A binder for this site on the DUF309 domain-containing protein had to cover aromatic and aliphatic side chains while satisfying the charged groups among them. Burying nonpolar surface generally helps binding, whereas burying an unpaired charge is costly.

Target sequence: MTEEQNKTHHKFAVDCFNSTWELIEKEHRTAEEDLEMIHTAHASRYHWGQIGTWLEFQRGEWQISRVYSILGQGEAALFHAEAGYKISKENDMKPFDRAFACEAMARAHHVLGNTRKRDIFVRETIAVAKEIGESIDRTYVWNELSSFVPEPPTD

Starting sequence of the 67-residue helical minibinder: KKKKDSKDSKEDKKELEKLTKKFMRLYIGYGNDEYEATLKALNAANRAGDYKKMIEILKEFIKEMEQ

Co-folded model of the target and the binder:
Amino acid sequence: MTEEQNKTHHKFAVDCFNSTWELIEKEHRTAEEDLEMIHTAHASRYHWGQIGTWLEFQRGEWQISRVYSILGQGEAALFHAEAGYKISKENDMKPFDRAFACEAMARAHHVLGNTRKRDIFVRETIAVAKEIGESIDRTYVWNELSSFVPEPPTD
Amino acid sequence: KKKKDSKDSKEDKKELEKLTKKFMRLYIGYGNDEYEATLKALNAANRAGDYKKMIEILKEFIKEMEQ
């Protein structure tokens, strides 16, 4: 793959990730915007797949899982959360990214109504997040848990 | 000295939270730890309790990213 092809994949991976976030953060999405959100999440992950490392693969799977969780598609959310979780277990990843692998598992089980498994992965998310040395990074994890855990930890 | 925005601790805190969330979203999306130096500087300012410095770092990063 040429350097120019690599730069193009990187550009689209980043642009699609950011576009997905903009759609995720909209207070009200149309059905067309829901469909676009699915497309951009998968496009971002695809482009990372051409040039990235375990880090970008896991972050891509995390975002796809989040999209399906938002849309109430718990089985699809779990499928992608499991892909990211497998990456985190098989590679030496920083606690920040390991925590999000666990968070995605917890969130997918929450959407599915699997409260026992949700609680297991919430506890694992909290345990891994406590290994994060910097409070800014750890607070970002707490904020993500807050969307489906009533009383998440704080610093 | 001059702290024209001295009651700004509440406003600074709200702005800091907003900018930090935006930074972390962009940081995660760039992959490959590309902006690790910026995160390092931000964490150093946070440990020093220098929240106005943190806001300066975040504004510069976001301005750079939006060009």
């Amino acid at each position: 793959m040429t350097e120019e092809q690599n730069k193009t994949h990187h550009k689209f991976a980043v642009d699609c990730f950011n576009s997905t976030w903009e759609l995720i953060e909209k207070e009200h999405r149309t059905a067309e915007e829901d469909l676009e959100m699915i497309h951009t999440a998968h496009a971002s992950r695809y482009h990372w797949g051409q040039i990235g490392t375990w880090l970008e693969f896991q972050r891509g799977e995390w975002q796809i899982s989040r999209v399906y969780s938002i849309l109430g598609q718990g089985e699809a959310a779990l499928f992608h959360a499991e892909a990211g979780y497998k990456i985190s277990k098989e590679n030496d990843m920083k606690p920040f990214d390991r925590a999000f692998a666990c968070e995605a598992m917890a969130r997918a089980h929450h959407v599915l109504g699997n409260t026992r498994k949700r609680d297991i992965f919430v506890r694992e998310t909290i345990a891994v997040a406590k290994e994060i040395g910097e409070s800014i990074d750890r607070t970002y994890v707490w904020n993500e848990l807050s969307s489906f855990v009533p009383e998440p930890p704080t610093d | 000295k001059k702290k024209k925005d001295s009651k700004d601790s509440k406003e600074d805190k709200k702005e800091l939270e907003k900018l930090t969330k935006k930074f972390m979203r962009l940081y995660i999306g760039y992959g490959n730890d590309e902006y690790e130096a910026t995160l390092k500087a931000l964490n150093a300012a946070n440990r020093a309790g220098d929240y106005k410095k943190m806001i300066e770092i975040l504004k510069e990063f976001i301005k750079e990213m939006e060009q």

All structures and effects on binding were computed, and none was tested by experiment. Each mutant was compared with the parent sequence, meaning the best design so far.

The first mutant combined T20L and N46Y. Binder Thr20, in helix 1, grazed target Ile136, while Asn46, in helix 2, rested against it and hydrogen-bonded to target Ser135. The pair underperformed greatly in silico. No reliable bound arrangement emerged, so contacts could not explain the result.

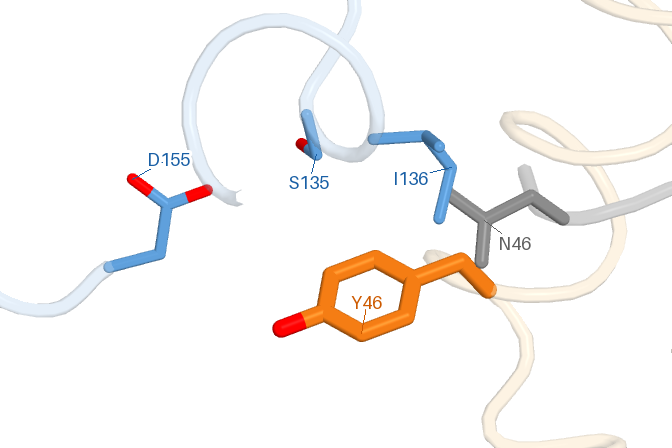
N46Y is shown near target Ser135, Ile136 and Asp155, with the old side chain gray, the new one orange and target residues blue. In every panel, a dashed line is a polar contact in that particular model; the text counts only contacts that most of the models share.

Next, N46Y was paired with L16A, at a helix 1 leucine with no persistent target contact. The calculation favored this mutant, which became the parent sequence. Tyr46 lay against target Ser135 and Ile136, and binder Asn43 gained hydrogen bonds to their backbones, although binder Leu42 and Met54 loosened from Ile136. Helix 2 may have seated better, but neither edit could be credited alone.

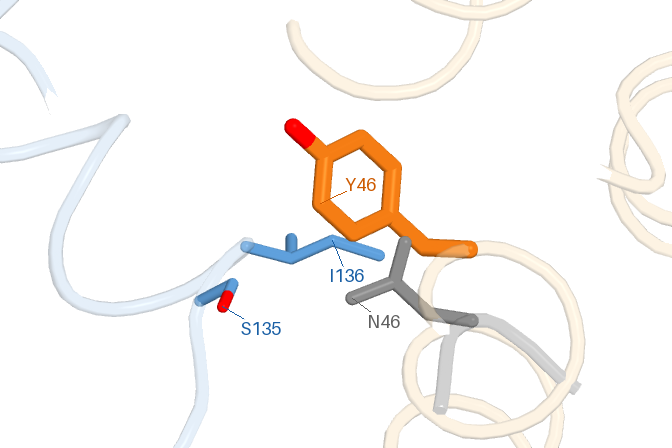
N46Y is shown with target Ser135 and Ile136.

R47L replaced a helix 2 arginine that formed a salt bridge with target Glu134. It was predicted to impair binding severely. Leucine only brushed target Ser135, and binder Asn43 lost its hydrogen bond to target Asp137. This acidic stretch probably needed a positive partner.

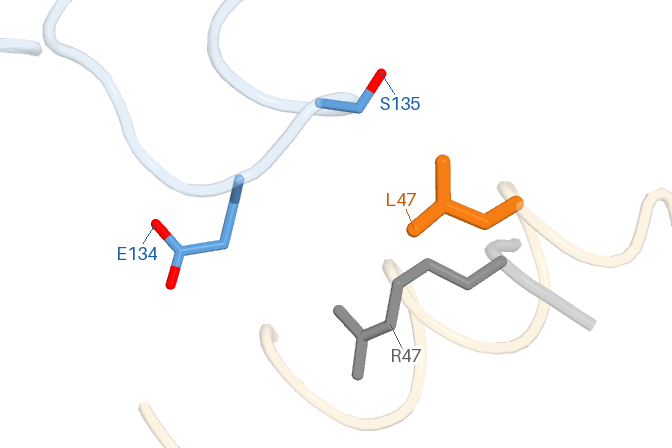
R47L is shown with target Glu134 and Ser135.

R47G removed the same arginine alongside Y30Q, at a helix 1 tyrosine that lay on target His10 and Val14. The mutant underperformed in silico. Gln30 kept a backbone hydrogen bond to His10 but lost the ring's packing, and Gly47 made no lasting contact. Either loss could have mattered.

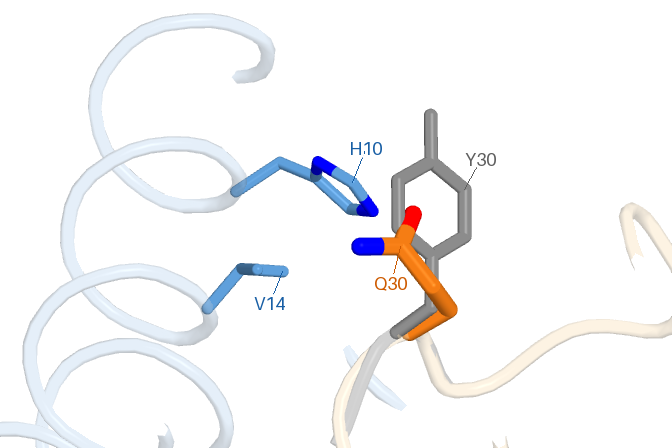
Y30Q is shown with target His10 and Val14.

Y27K and M54E changed residues in helices 1 and 3 that lightly touched target Arg59 and Ile136, respectively. Together they were computed to be highly unfavorable. Lys27 reached target Phe96 and paired with Asp137, while Glu54 had no stable partner. Binder Met24 lost Phe96 and Asn43 lost its bond to Asp137, suggesting that lysine competed with existing contacts.

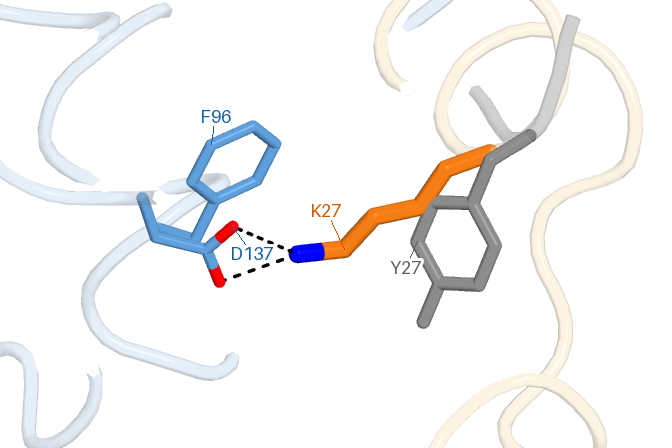
Y27K is shown with target Phe96 and Asp137.

N43Q and A45L both altered helix 2. Asn43 hydrogen-bonded to target Asp137 and the backbones of Ser135 and Ile136, whereas Ala45 had no regular target contact. The calculation strongly disfavored the pair. Gln43 kept the Asp137 bond but lost those to the backbone, and Leu45 stayed off the interface. Glutamine's extra methylene probably misplaced the amide.

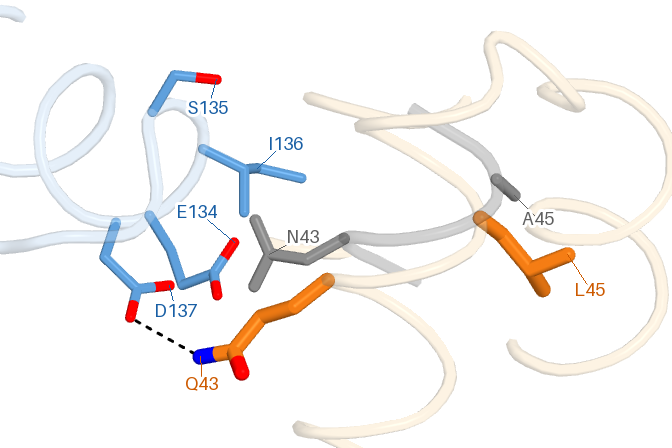
N43Q and A45L are shown with target Glu134, Ser135, Ile136 and Asp137.

M54F put a rigid ring where methionine had skimmed target Ile136. It underperformed by a wide margin in silico. The complex could not be modeled reliably, leaving no contacts to interpret, though the ring might have disturbed packing between the binder's helices.

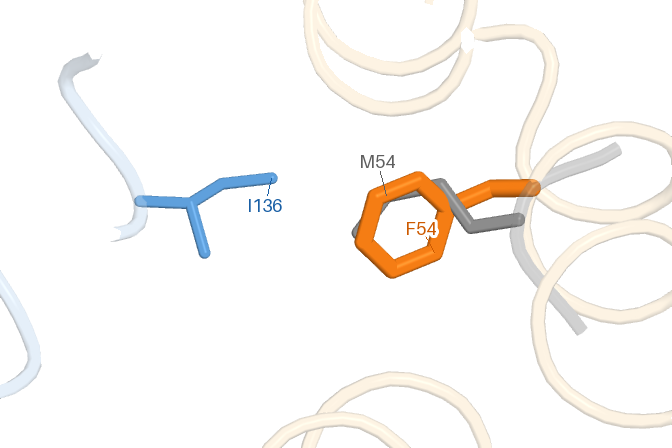
M54F is shown with target Ile136.

I28V shortened a helix 1 residue nestled among target Phe17, Arg59, Phe96 and Tyr140, while Y46D replaced the ring on target Ser135 and Ile136. This combination was predicted to impair binding greatly. Val28 no longer reached Tyr140, and Asp46 retained only Ile136. Reduced nonpolar coverage and a new negative charge near an acidic stretch were both plausible causes.

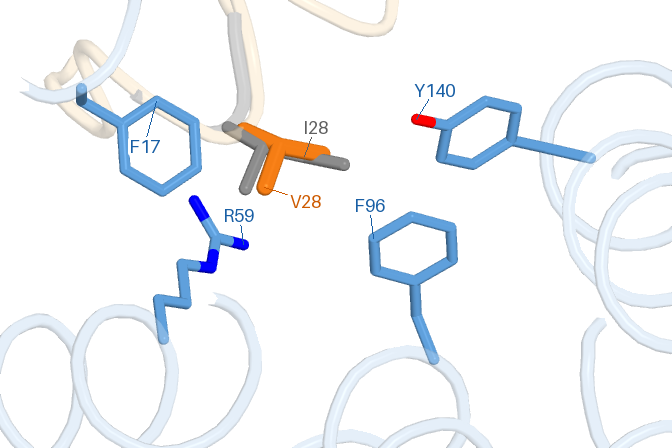
I28V is shown with target Phe17, Arg59, Phe96 and Tyr140.

G29L and Y30F changed neighbors in helix 1. Gly29 sat just within reach of target Val14, Phe17 and Trp48, and Tyr30 engaged target His10 and Val14. The mutant was heavily disfavored by the calculation. Leu29 pressed against target Phe17, Trp48 and Arg59, but binder Ile28 lost Phe17 and Tyr140, and Phe30 lost His10. The added bulk may have wedged the helix away, although the missing hydroxyl could also have contributed.

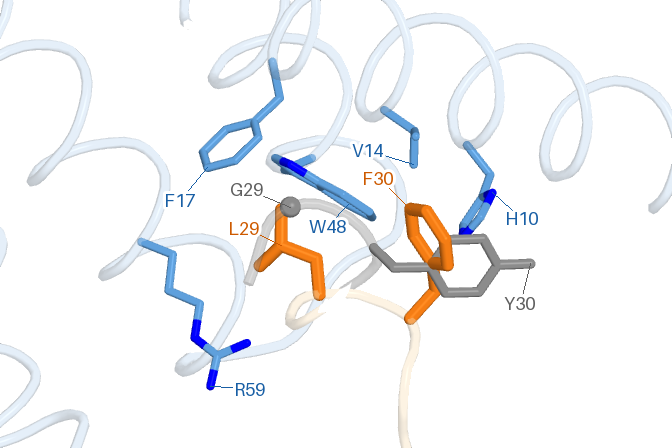
G29L and Y30F are shown with target His10, Val14, Phe17, Trp48 and Arg59.

M24R replaced the helix 1 methionine lying across target Phe96, Ile136 and Tyr140. It was computed to be very unfavorable. Arginine formed a salt bridge with target Asp137 and bonded to the Ile136 backbone, but binder Ile28 lost Phe96, Tyr140 and its backbone bond to target Arg59. New polar contacts apparently could not repay the disrupted nonpolar packing.

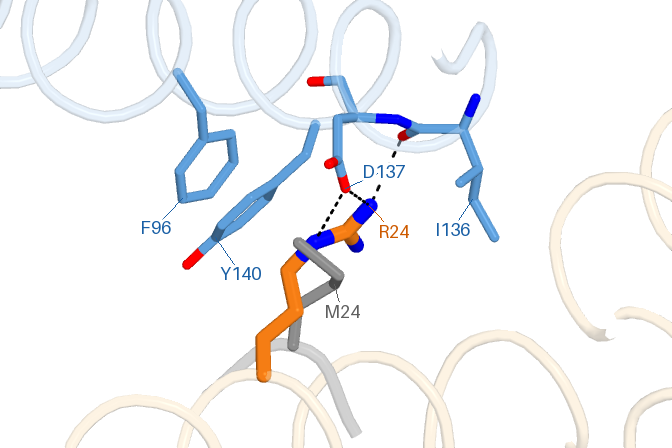
M24R is shown with target Phe96, Ile136, Asp137 and Tyr140.

N43Q returned with K53E, changing the backbone-bonding asparagine and a helix 3 lysine without sustained target contact. The calculation disfavored this mutant. Glu53 remained off the interface, and Gln43 again missed the backbones of target Ser135 and Ile136, supporting the inference that amide reach mattered.

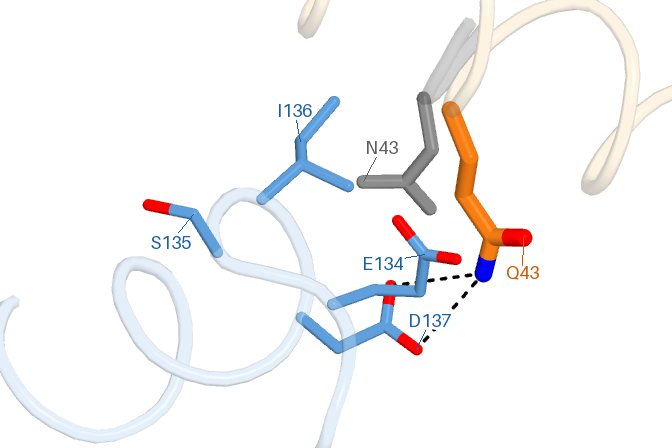
N43Q is shown with target Glu134, Ser135, Ile136 and Asp137.

K21E reversed the charge of a helix 1 lysine in glancing contact with target Glu25 and Tyr140. The edit was predicted to impair binding sharply. Glu21 lay near target Glu144, and binder Tyr30 lost its backbone bond to target His10. Repulsion between the carboxylates likely shifted the helix.

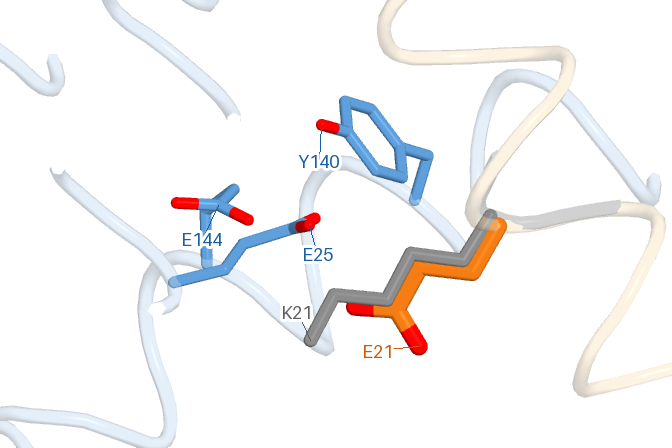
K21E is shown with target Glu25, Tyr140 and Glu144.

R25L and R47Q each removed an arginine. Arg25, in helix 1, lay on target Trp21, bonded to Tyr140 and paired with Glu25 and Glu144, while binder Arg47 paired with target Glu134. In silico, the mutant underperformed severely. No dependable complex emerged, perhaps because both helices had lost electrostatic anchors.

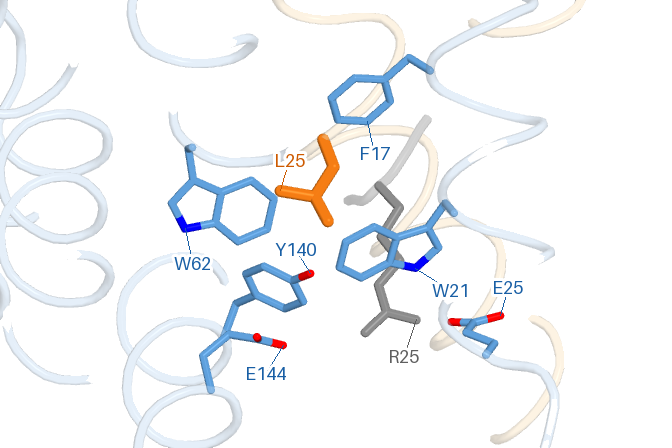
R25L is shown with target Phe17, Trp21, Glu25, Trp62, Tyr140 and Glu144.

L26K changed a helix 1 leucine that grazed target Asn18, and N43D charged the residue that bonded to target Asp137 and the adjacent backbone. The pair was computed to be strongly unfavorable. Lys26 met target Asn18 and formed a salt bridge with Glu22. Asp43 retained the backbone bonds but lost the one to Asp137, which it probably repelled.

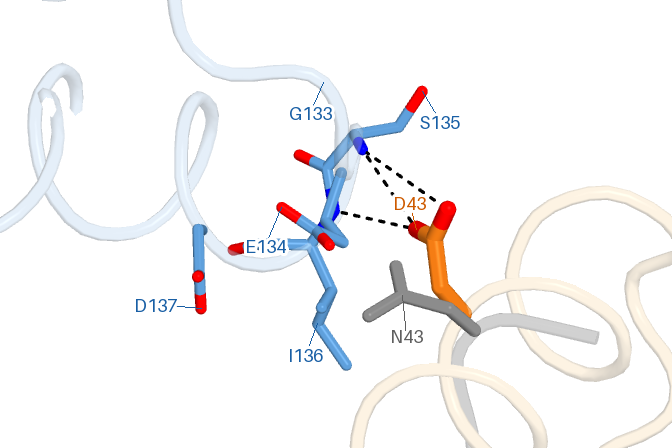
N43D is shown with target Gly133, Glu134, Ser135, Ile136 and Asp137.

A45L was then tried alone, enlarging the helix 2 alanine that lay off the interface. It outperformed the parent sequence in silico and was carried forward. Contacts were unchanged and offered no explanation, though leucine may have steadied the binder's fold. This pointed to N43Q as the likely liability in their earlier pairing.

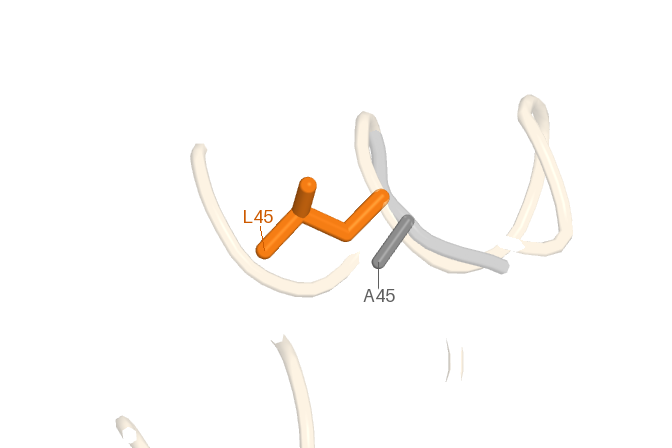
A45L is shown with no target residue close enough to draw.

Y27F removed the hydroxyl from the helix 1 tyrosine that brushed target Arg59. The calculation strongly disfavored it. Phe27 touched Arg59 just as lightly, but backbone hydrogen bonds from binder Tyr30 to target His10 and binder Asn32 to target Glu56 disappeared. The hydroxyl may have helped position the helix end and following loop.

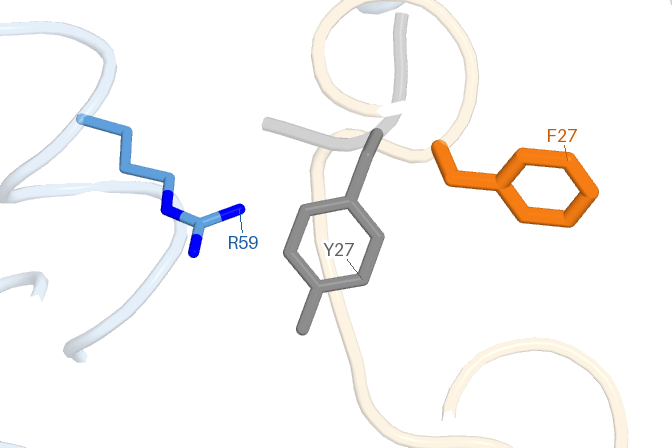
Y27F is shown with target Arg59.

The best design carried L16A, A45L and N46Y. It far outperformed the starting design in silico, and its interface was predicted with confidence.

Final sequence: KKKKDSKDSKEDKKEAEKLTKKFMRLYIGYGNDEYEATLKALNALYRAGDYKKMIEILKEFIKEMEQ

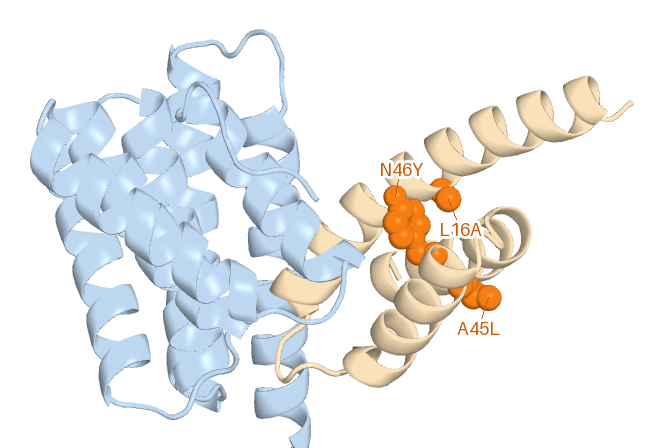
The final complex is shown with the target pale blue, the binder pale orange and the side chains from L16A, A45L and N46Y as orange spheres.

The predictions favored a nonpolar center, with binder Met24 and Ile28 covering target Phe96 and Tyr140, flanked by aromatic Tyr30 on target His10 and Val14 and Tyr46 on target Ile136. They favored positive side chains at binder positions 21, 25 and 47, facing target glutamates, and the short, neutral amide of Asn43 against target Ser135 through Asp137. The preferred binder also kept Tyr27 with its hydroxyl, a small Gly29 and a flexible Met54, with leucine at position 45 away from the target.

The changes to avoid, by these predictions, were charge in the nonpolar center, acids beside target acids, loss of the interface arginines and a longer side chain at binder position 43. New salt bridges did not rescue mutants that gave up established packing and hydrogen bonds.